Q: A phenylalanine sits on a loop of the target, a hydrogenase maturation protease, near a leucine-rich helical stretch. The target's sequence is: MHILHKDISGEDAPAVVVFGCGNSLLGDDGFGPTVIDRLLSHDLPAGMRVVDAGTGLRDHLLDYLLLPVLRPELVLLIDAVHEPGRRPGELTERGPRELPAGKRADLSLHQFPDVNLLDELHREGGVAVRLITVHTGEAQARLGCGLSPAVAAAVGPACDRVLAAAELHLTAKAACR

The starting minibinder, 66 residues long, is: KSREELLKEYESSLQNIKKFFEREREKALENADEYSEEELEAKLQDLEDMKKYYIEMLNIIYSKKM

This is the structural model for those sequences.
């Protein structure tokens, strides 16, 4: 009897949902939540929702998989990734299949390891998925640390990219044929 | 949307939930050797609980739309 505590607001699904992923207590892994917090200080366009998913992104994606009525048209994921040879603080925009294999596994449900939620939503559900990732240095997840200077500097540019992508989608949606 | 369109969406979503969890149940049973009896029983119960959760969410959503 606790299903009613989940906020299924009375609204139709937003056209664009932005998820900030990661643990805000663990250094650079707090990038996603920090971007969400910054975005909340903006006037967001109608049809856009921003969500601090923390470490619970997988539950949100499973909801979309099993409850199509909740699906947005576009999902933007904000996360931190470590890739050897990249500079800390560098932002990369990519599709769901362009992630490093280890990161794709992190976004899948380990309860259902055979299910690739991002692929399923994109292919079967018609949900566009884009990722905006910041690259981190070695061993950057520590309790009590804020973002490193390089990653902190990427928060503003990440917000700019998120708002631009959302605006482009919402403008295209409004242009009836 | 008409009531008929909403009922079709509801039924389609309900069947998708059932199909997803039946498939996961079949996988668990096919791989039963990988679990103790207690682990398998817990796995099957967890799948049943999740299925009920999603059906209840679906019911709440579509009750509001009608």
């Amino acid at each position: 009897m606790h299903i009613l505590h989940k906020d299924i607001s009375g609204e139709d699904a937003p056209a664009v949902v932005v998820f900030g992923c990661g643990n805000s207590l663990l250094g650079d892994d707090g990038f996603g939540p920090t971007v969400i917090d910054r975005l909340l200080s903006h006037d967001l366009p109608a049809g856009m929702r921003v969500v601090d998913a923390g470490t619970g992104l997988r539950d949100h994606l499973l909801d979309y998989l099993l409850l199509p009525v909740l699906r947005p048209e576009l999902v933007l994921l904000i996360d931190a990734v470590h890739e050897p040879g990249r500079r800390p603080g560098e932002l990369t925009e990519r599709g769901p299949r362009e992630l490093p294999a280890g990161k794709r596994a992190d976004l899948s449900l380990h309860q259902f390891p055979d299910v690739n939620l991002l692929d399923e939503l994109h292919r079967e559900g018609g949900v566009a998925v884009r990722l905006i990732t910041v690259h981190t240095g070695e061993a950057q997840a520590r309790l009590g640390c804020g973002l490193s200077p390089a990653v902190a500097a990427a928060v503003g540019p990440a917000c700019d990219r998120v708002l631009a992508a959302a605006e482009l989608h919402l403008t295209a949606k409004a242009a009836c044929r | 949307k008409s009531r008929e369109e909403l009922l079709k969406e509801y039924e389609s979503s309900l069947q998708n939930i059932k199909k997803f969890f039946e498939r996961e149940r079949e996988k668990a049973l096919e791989n039963a050797d990988e679990y103790s009896e207690e682990e398998l029983e817990a796995k099957l119960q967890d799948l049943e609980d999740m299925k009920k959760y999603y059906i209840e969410m679906l019911n709440i959503i579509y009750s509001k739309k009608m």

How do they meet?

A: The structures and binding effects here all come from computation, not measurement. The binder's I17, F20 and F21 in helix 1 and Y54 in helix 2 gather around target L66, while its F20, E24, L47 and M50 touch that phenylalanine, target F112.

Q: With this design as the baseline, will the target be bound less tightly after the binder replacement I17D?

A: Yes, far less tightly, by prediction. I17 rests against target L66, and with aspartate the binder finds no reliable placement. A charge is probably costly beside that leucine.

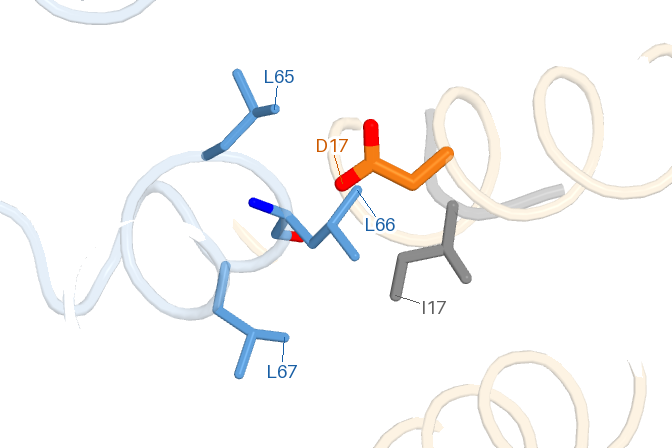
I17D laid onto the earlier pose near target L65, L66 and L67, with the old side chain gray, the new one orange and target residues blue. Only one of the repeated predictions is pictured each time, with dashes for its possible hydrogen bonds; the discussion ignores those that don't recur across predictions.

Q: Can you tell me whether E24L damages the interface?

A: No, it is predicted to benefit binding, and this design becomes the baseline. The glutamate touches target F112, whereas leucine also reaches L109, plausibly suiting this nonpolar patch better. Binder F20 trades target F112 for L65 and L109, and binder R23 gains a salt bridge to target E120.

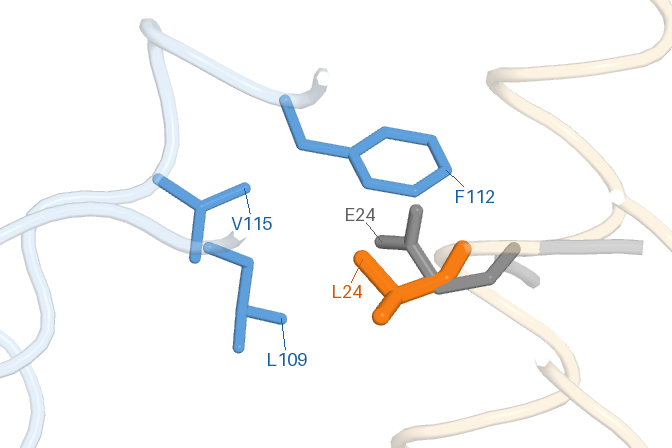
E24L beside target L109, F112 and V115.

Q: Does F20L with L58F impair binding?

A: Yes, predicted binding is severely impaired. In the baseline, F20 nestles among target L62, L65, L66 and L109, and binder L58 meets target L67. The new design has no dependable pose, and neither replacement can be blamed individually.

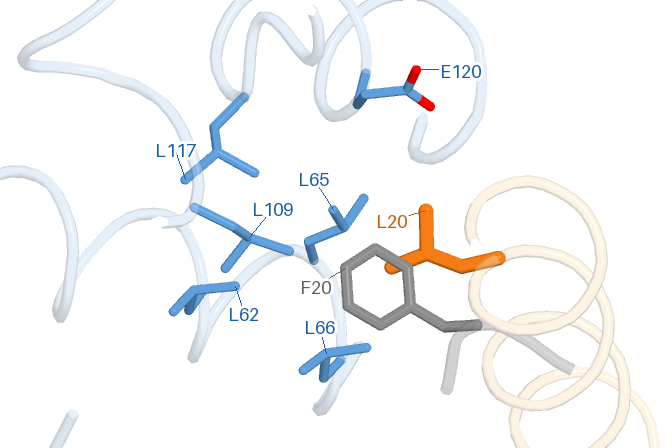
F20L among target L62, L65, L66 and L109.

Q: Will the target be held less tightly if F20L comes with I60M instead?

A: Yes, the modelled hold is far weaker. Leucine at 20 keeps only target L66, although binder N16 gains a hydrogen bond to the backbone of target L65. Position 60 makes no lasting contact either way, so suspicion falls on F20L.

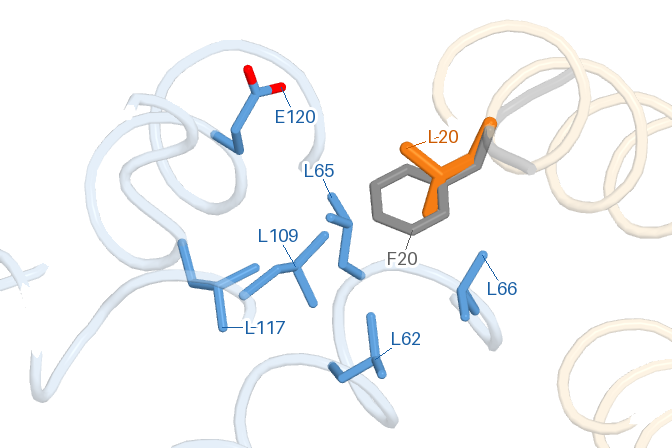
F20L, from the design with I60M, near target L62, L66 and L109.

Q: Would Y54L damage the interface?

A: Yes, computed binding suffers greatly. Y54 lies against target L62, L66 and L67 and hydrogen-bonds to D63. Leucine keeps the nonpolar partners but misses D63, and binder I17 loses target L66. The shorter, branched side chain probably fills this space poorly.

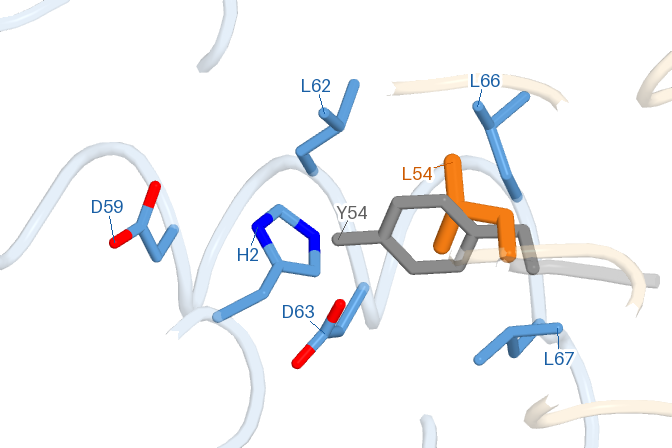
Y54L facing target L62, D63, L66 and L67.

Q: Does Y53F impair binding?

A: No, predicted binding is left intact, and without a gain the baseline stays. Y53 in helix 2 only grazes target L4, and phenylalanine leans on target M1, suggesting that the hydroxyl matters little.

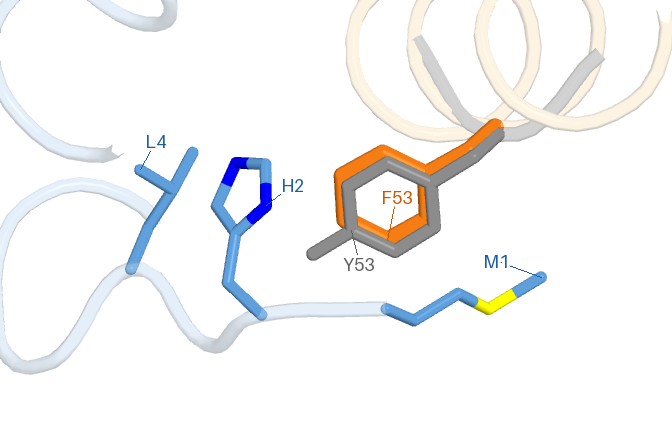
Y53F near target M1, H2 and L4.

Q: Will the target be bound less tightly after K27M?

A: No, about equally tightly in the model. Methionine at this helix 1 position keeps lysine's contacts with target F112 and V115 but gives up the salt bridge to D114, so that charge pair appears dispensable.

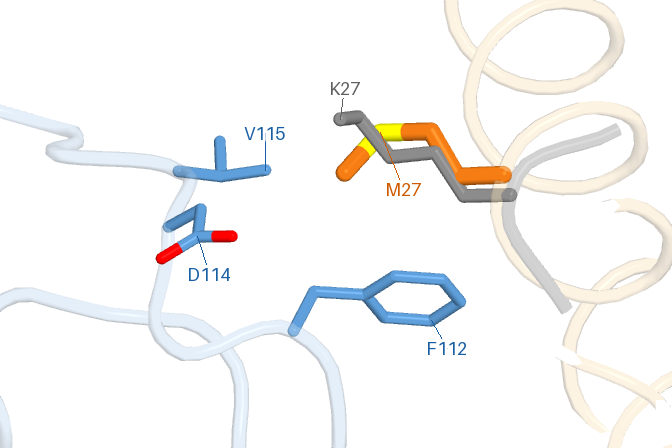
K27M beside target F112, D114 and V115.

Q: Could you say whether L47A harms the interface?

A: Binding is expected to hold. Like leucine, alanine reaches target F112 from helix 2. Binder K27 and A28 lose that ring, while binder K43 and D46 make new contacts with target Q111, perhaps compensating.

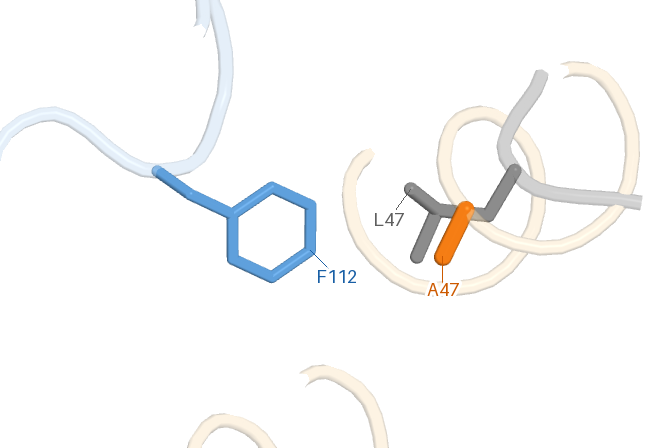
L47A next to target F112.

Q: Does reversing a charge with K43E impair binding?

A: No, computed binding is about the same. K43 in helix 2 touches target Q111 and hydrogen-bonds to it. Glutamate keeps the touch without the bond, so neither the bond nor the positive charge seems essential.

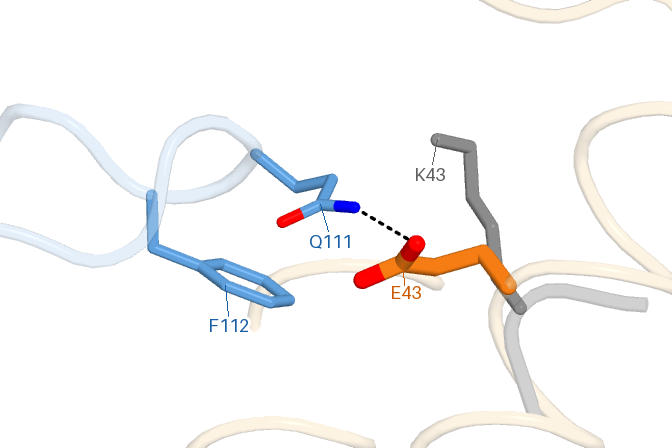
K43E beside target Q111 and F112.

Q: Will F20L alone loosen the hold on the target?

A: Yes, the predicted hold is far looser. Leucine retains target L65 and L66 but loses L62 and L109. This isolates the replacement, and suggests that the larger ring is needed to span the target's helix and loop.

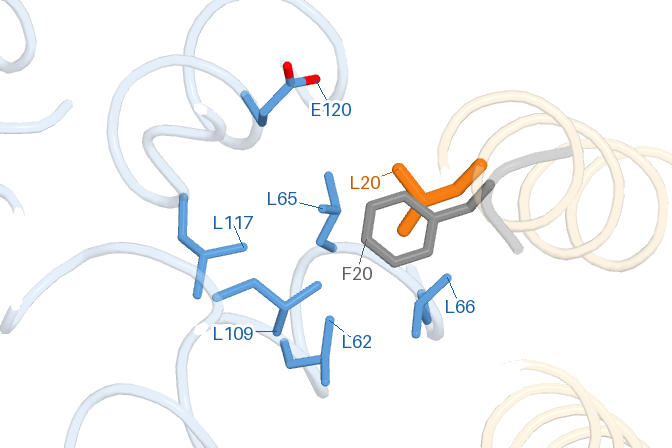
F20L alone, among target L62, L65, L66 and L109.

Q: Can you tell me whether N16I with K43I damages the interface?

A: No, the pair is predicted to benefit binding, and it joins E24L in the baseline. N16 in helix 1 has no stable partner, whereas I16 lies against target L66 and P68. Binder I43 loses lysine's hydrogen bond but touches target Q111 and now F112. Added nonpolar contact probably helps, though neither replacement can take the credit alone.

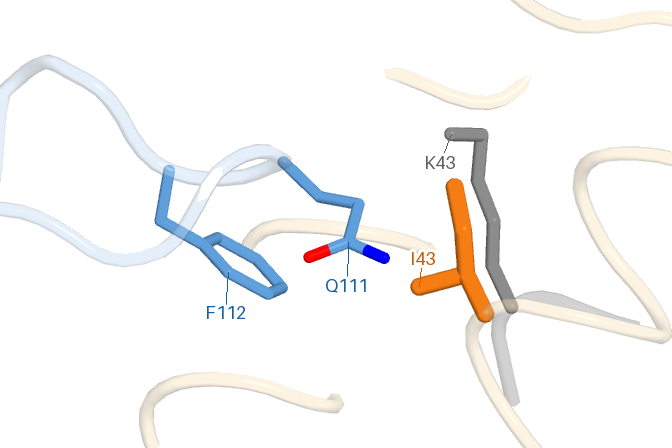
K43I beside target Q111 and F112.

Q: Does Y54F impair binding?

A: No, modelled binding stays intact. Phenylalanine still meets target L62, D63, L66 and L67, lacking only the hydrogen bond to D63. Set beside Y54L, this suggests that size and shape count for more than the hydroxyl.

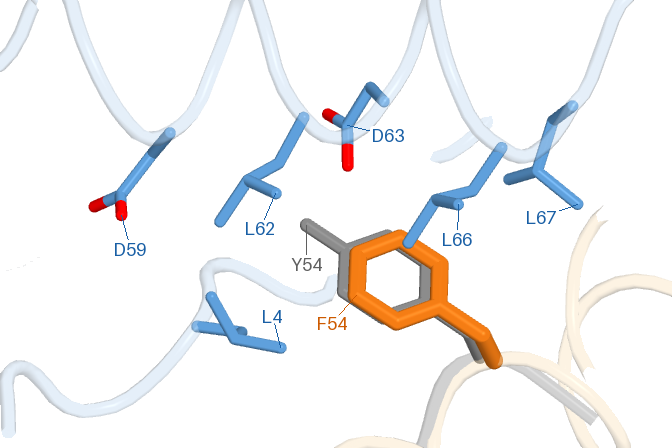
Y54F facing target L62, D63, L66 and L67.

Q: Will the target be bound less tightly after R23Y and A28E, both in helix 1?

A: Yes, less tightly, by prediction. Tyrosine forfeits R23's salt bridge to target E120 and only brushes F112. Binder A28 sits against target F112, whereas glutamate hydrogen-bonds to target H110 and Q111. Those bonds apparently fail to offset the losses, but the two replacements' effects cannot be separated.

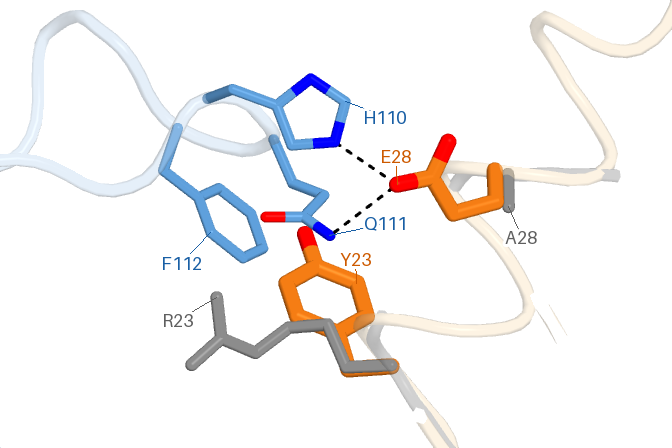
A28E and R23Y near target H110, Q111 and F112, with the old binder laid onto the new pose.

Q: Would A28Y damage the interface?

A: Yes, binding is expected to suffer badly. The binder shifts, its positions 27, 28 and 43 all lose target F112, and the tyrosine merely skims target L4. There is probably too little room for a large ring where alanine sits.

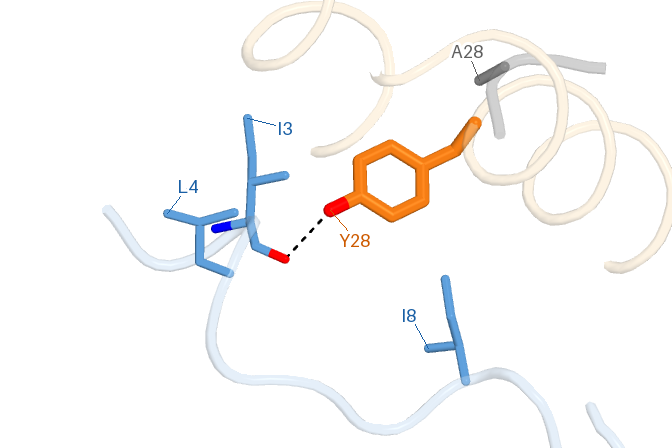
A28Y near target I3, L4 and I8, with the old binder laid onto the new pose.

Q: Does I43T with D46S impair binding?

A: No, predicted binding is essentially unchanged. Threonine, branched like isoleucine, keeps target Q111 and F112. Nearby in helix 2, serine gives up only D46's faint touch on target Q111.

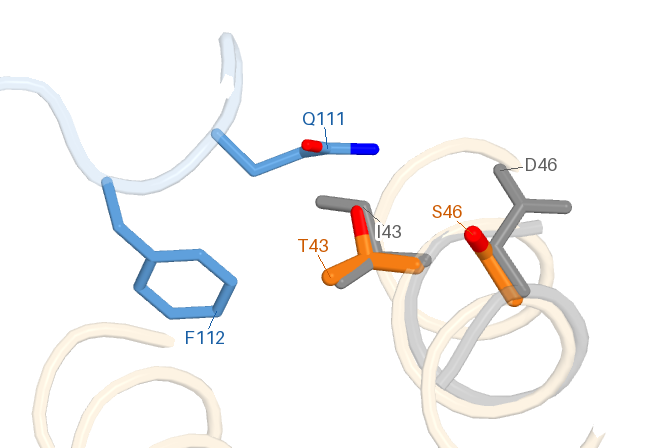
I43T and D46S beside target Q111 and F112.

Q: Will the target be held less tightly after Y54R with Y62N?

A: Yes, far less tightly in the model. Arginine forms a salt bridge with target D63, but the binder shifts and tyrosine's contacts with target L62, L66 and L67 disappear. Binder position 62 also loses its light touch on target V69. Either replacement could contribute.

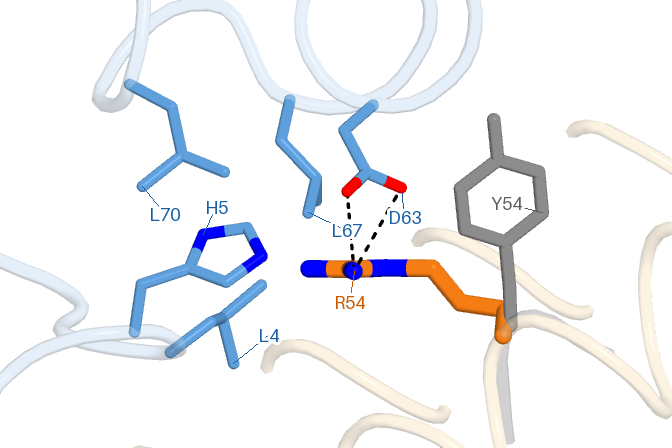
Y54R near target D63, L67 and L70, with the old binder laid onto the new pose.

Q: Could you say whether S13V harms the interface?

A: Computed binding holds about level. S13 in helix 1 grazes target L66 and P68. Valine settles against P68, but binder I16 loses that same proline, so one contact may simply replace another.

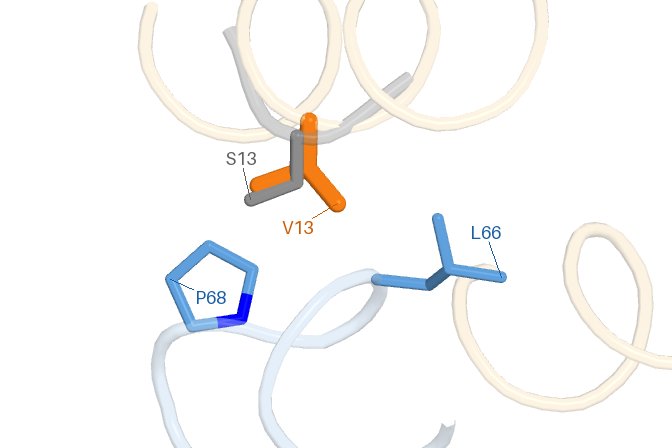
S13V beside target L66 and P68.

Q: Does Y53K with Y54R impair binding?

A: No, binding is predicted to remain intact. Here arginine forms salt bridges with target D59 and D63 while keeping L62 and L66. Binder position 53 swaps a faint touch on target L4 for one on D59. Arginine thus seems tolerable when it still covers those leucines, though the contacts don't show why the two Y54R designs settle differently.

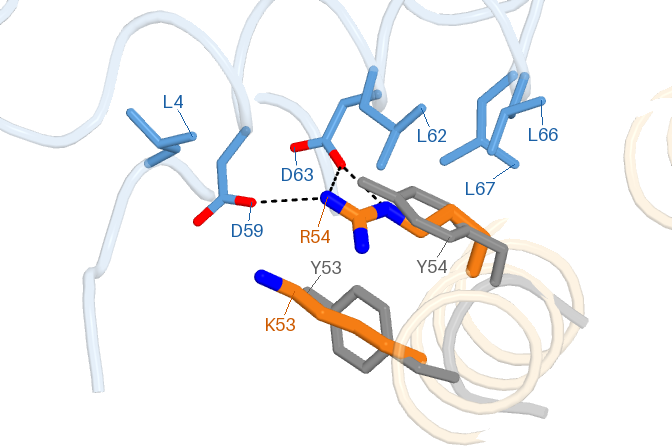
Y54R and Y53K near target D59, L62, D63 and L66.

Q: Which design is best overall?

A: The one carrying E24L, N16I and K43I, which is predicted to bind far better than the start, with a confidently modelled interface: KSREELLKEYESSLQIIKKFFERLREKALENADEYSEEELEAILQDLEDMKKYYIEMLNIIYSKKM

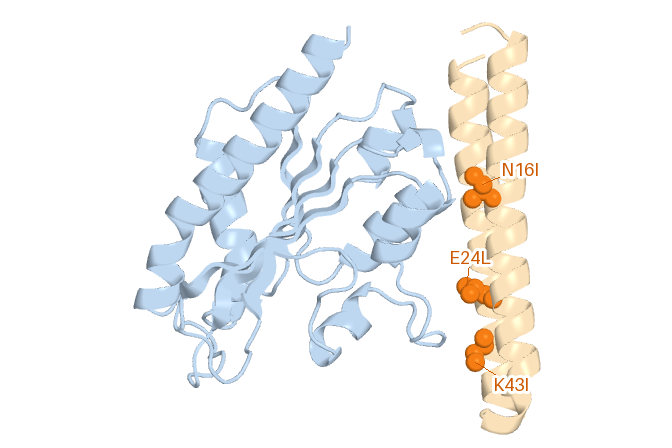
The whole final complex, with the target pale blue, the binder pale orange and the side chains from N16I, E24L and K43I as orange spheres.

Q: What does this target want from a binder?

A: The predictions favor nonpolar cover over the target's L66 patch and F112 loop. On the binder, that means an aromatic ring at 20, a hydrophobic residue at 17, leucine at 24, and isoleucines at 16 and 43, which help as a pair, though 43 accepts other side chains. Position 54 needs enough reach to cover the target's leucines and meet its D63: tyrosine or phenylalanine serves, and arginine only in some settings.

The predictions argue against aspartate at 17, leucine at 20 or 54, bulk at 28, and R23Y combined with A28E. Binder positions 13, 27, 47 and 53 tolerate the replacements tried, and a new hydrogen bond or salt bridge is no guarantee of tighter predicted binding.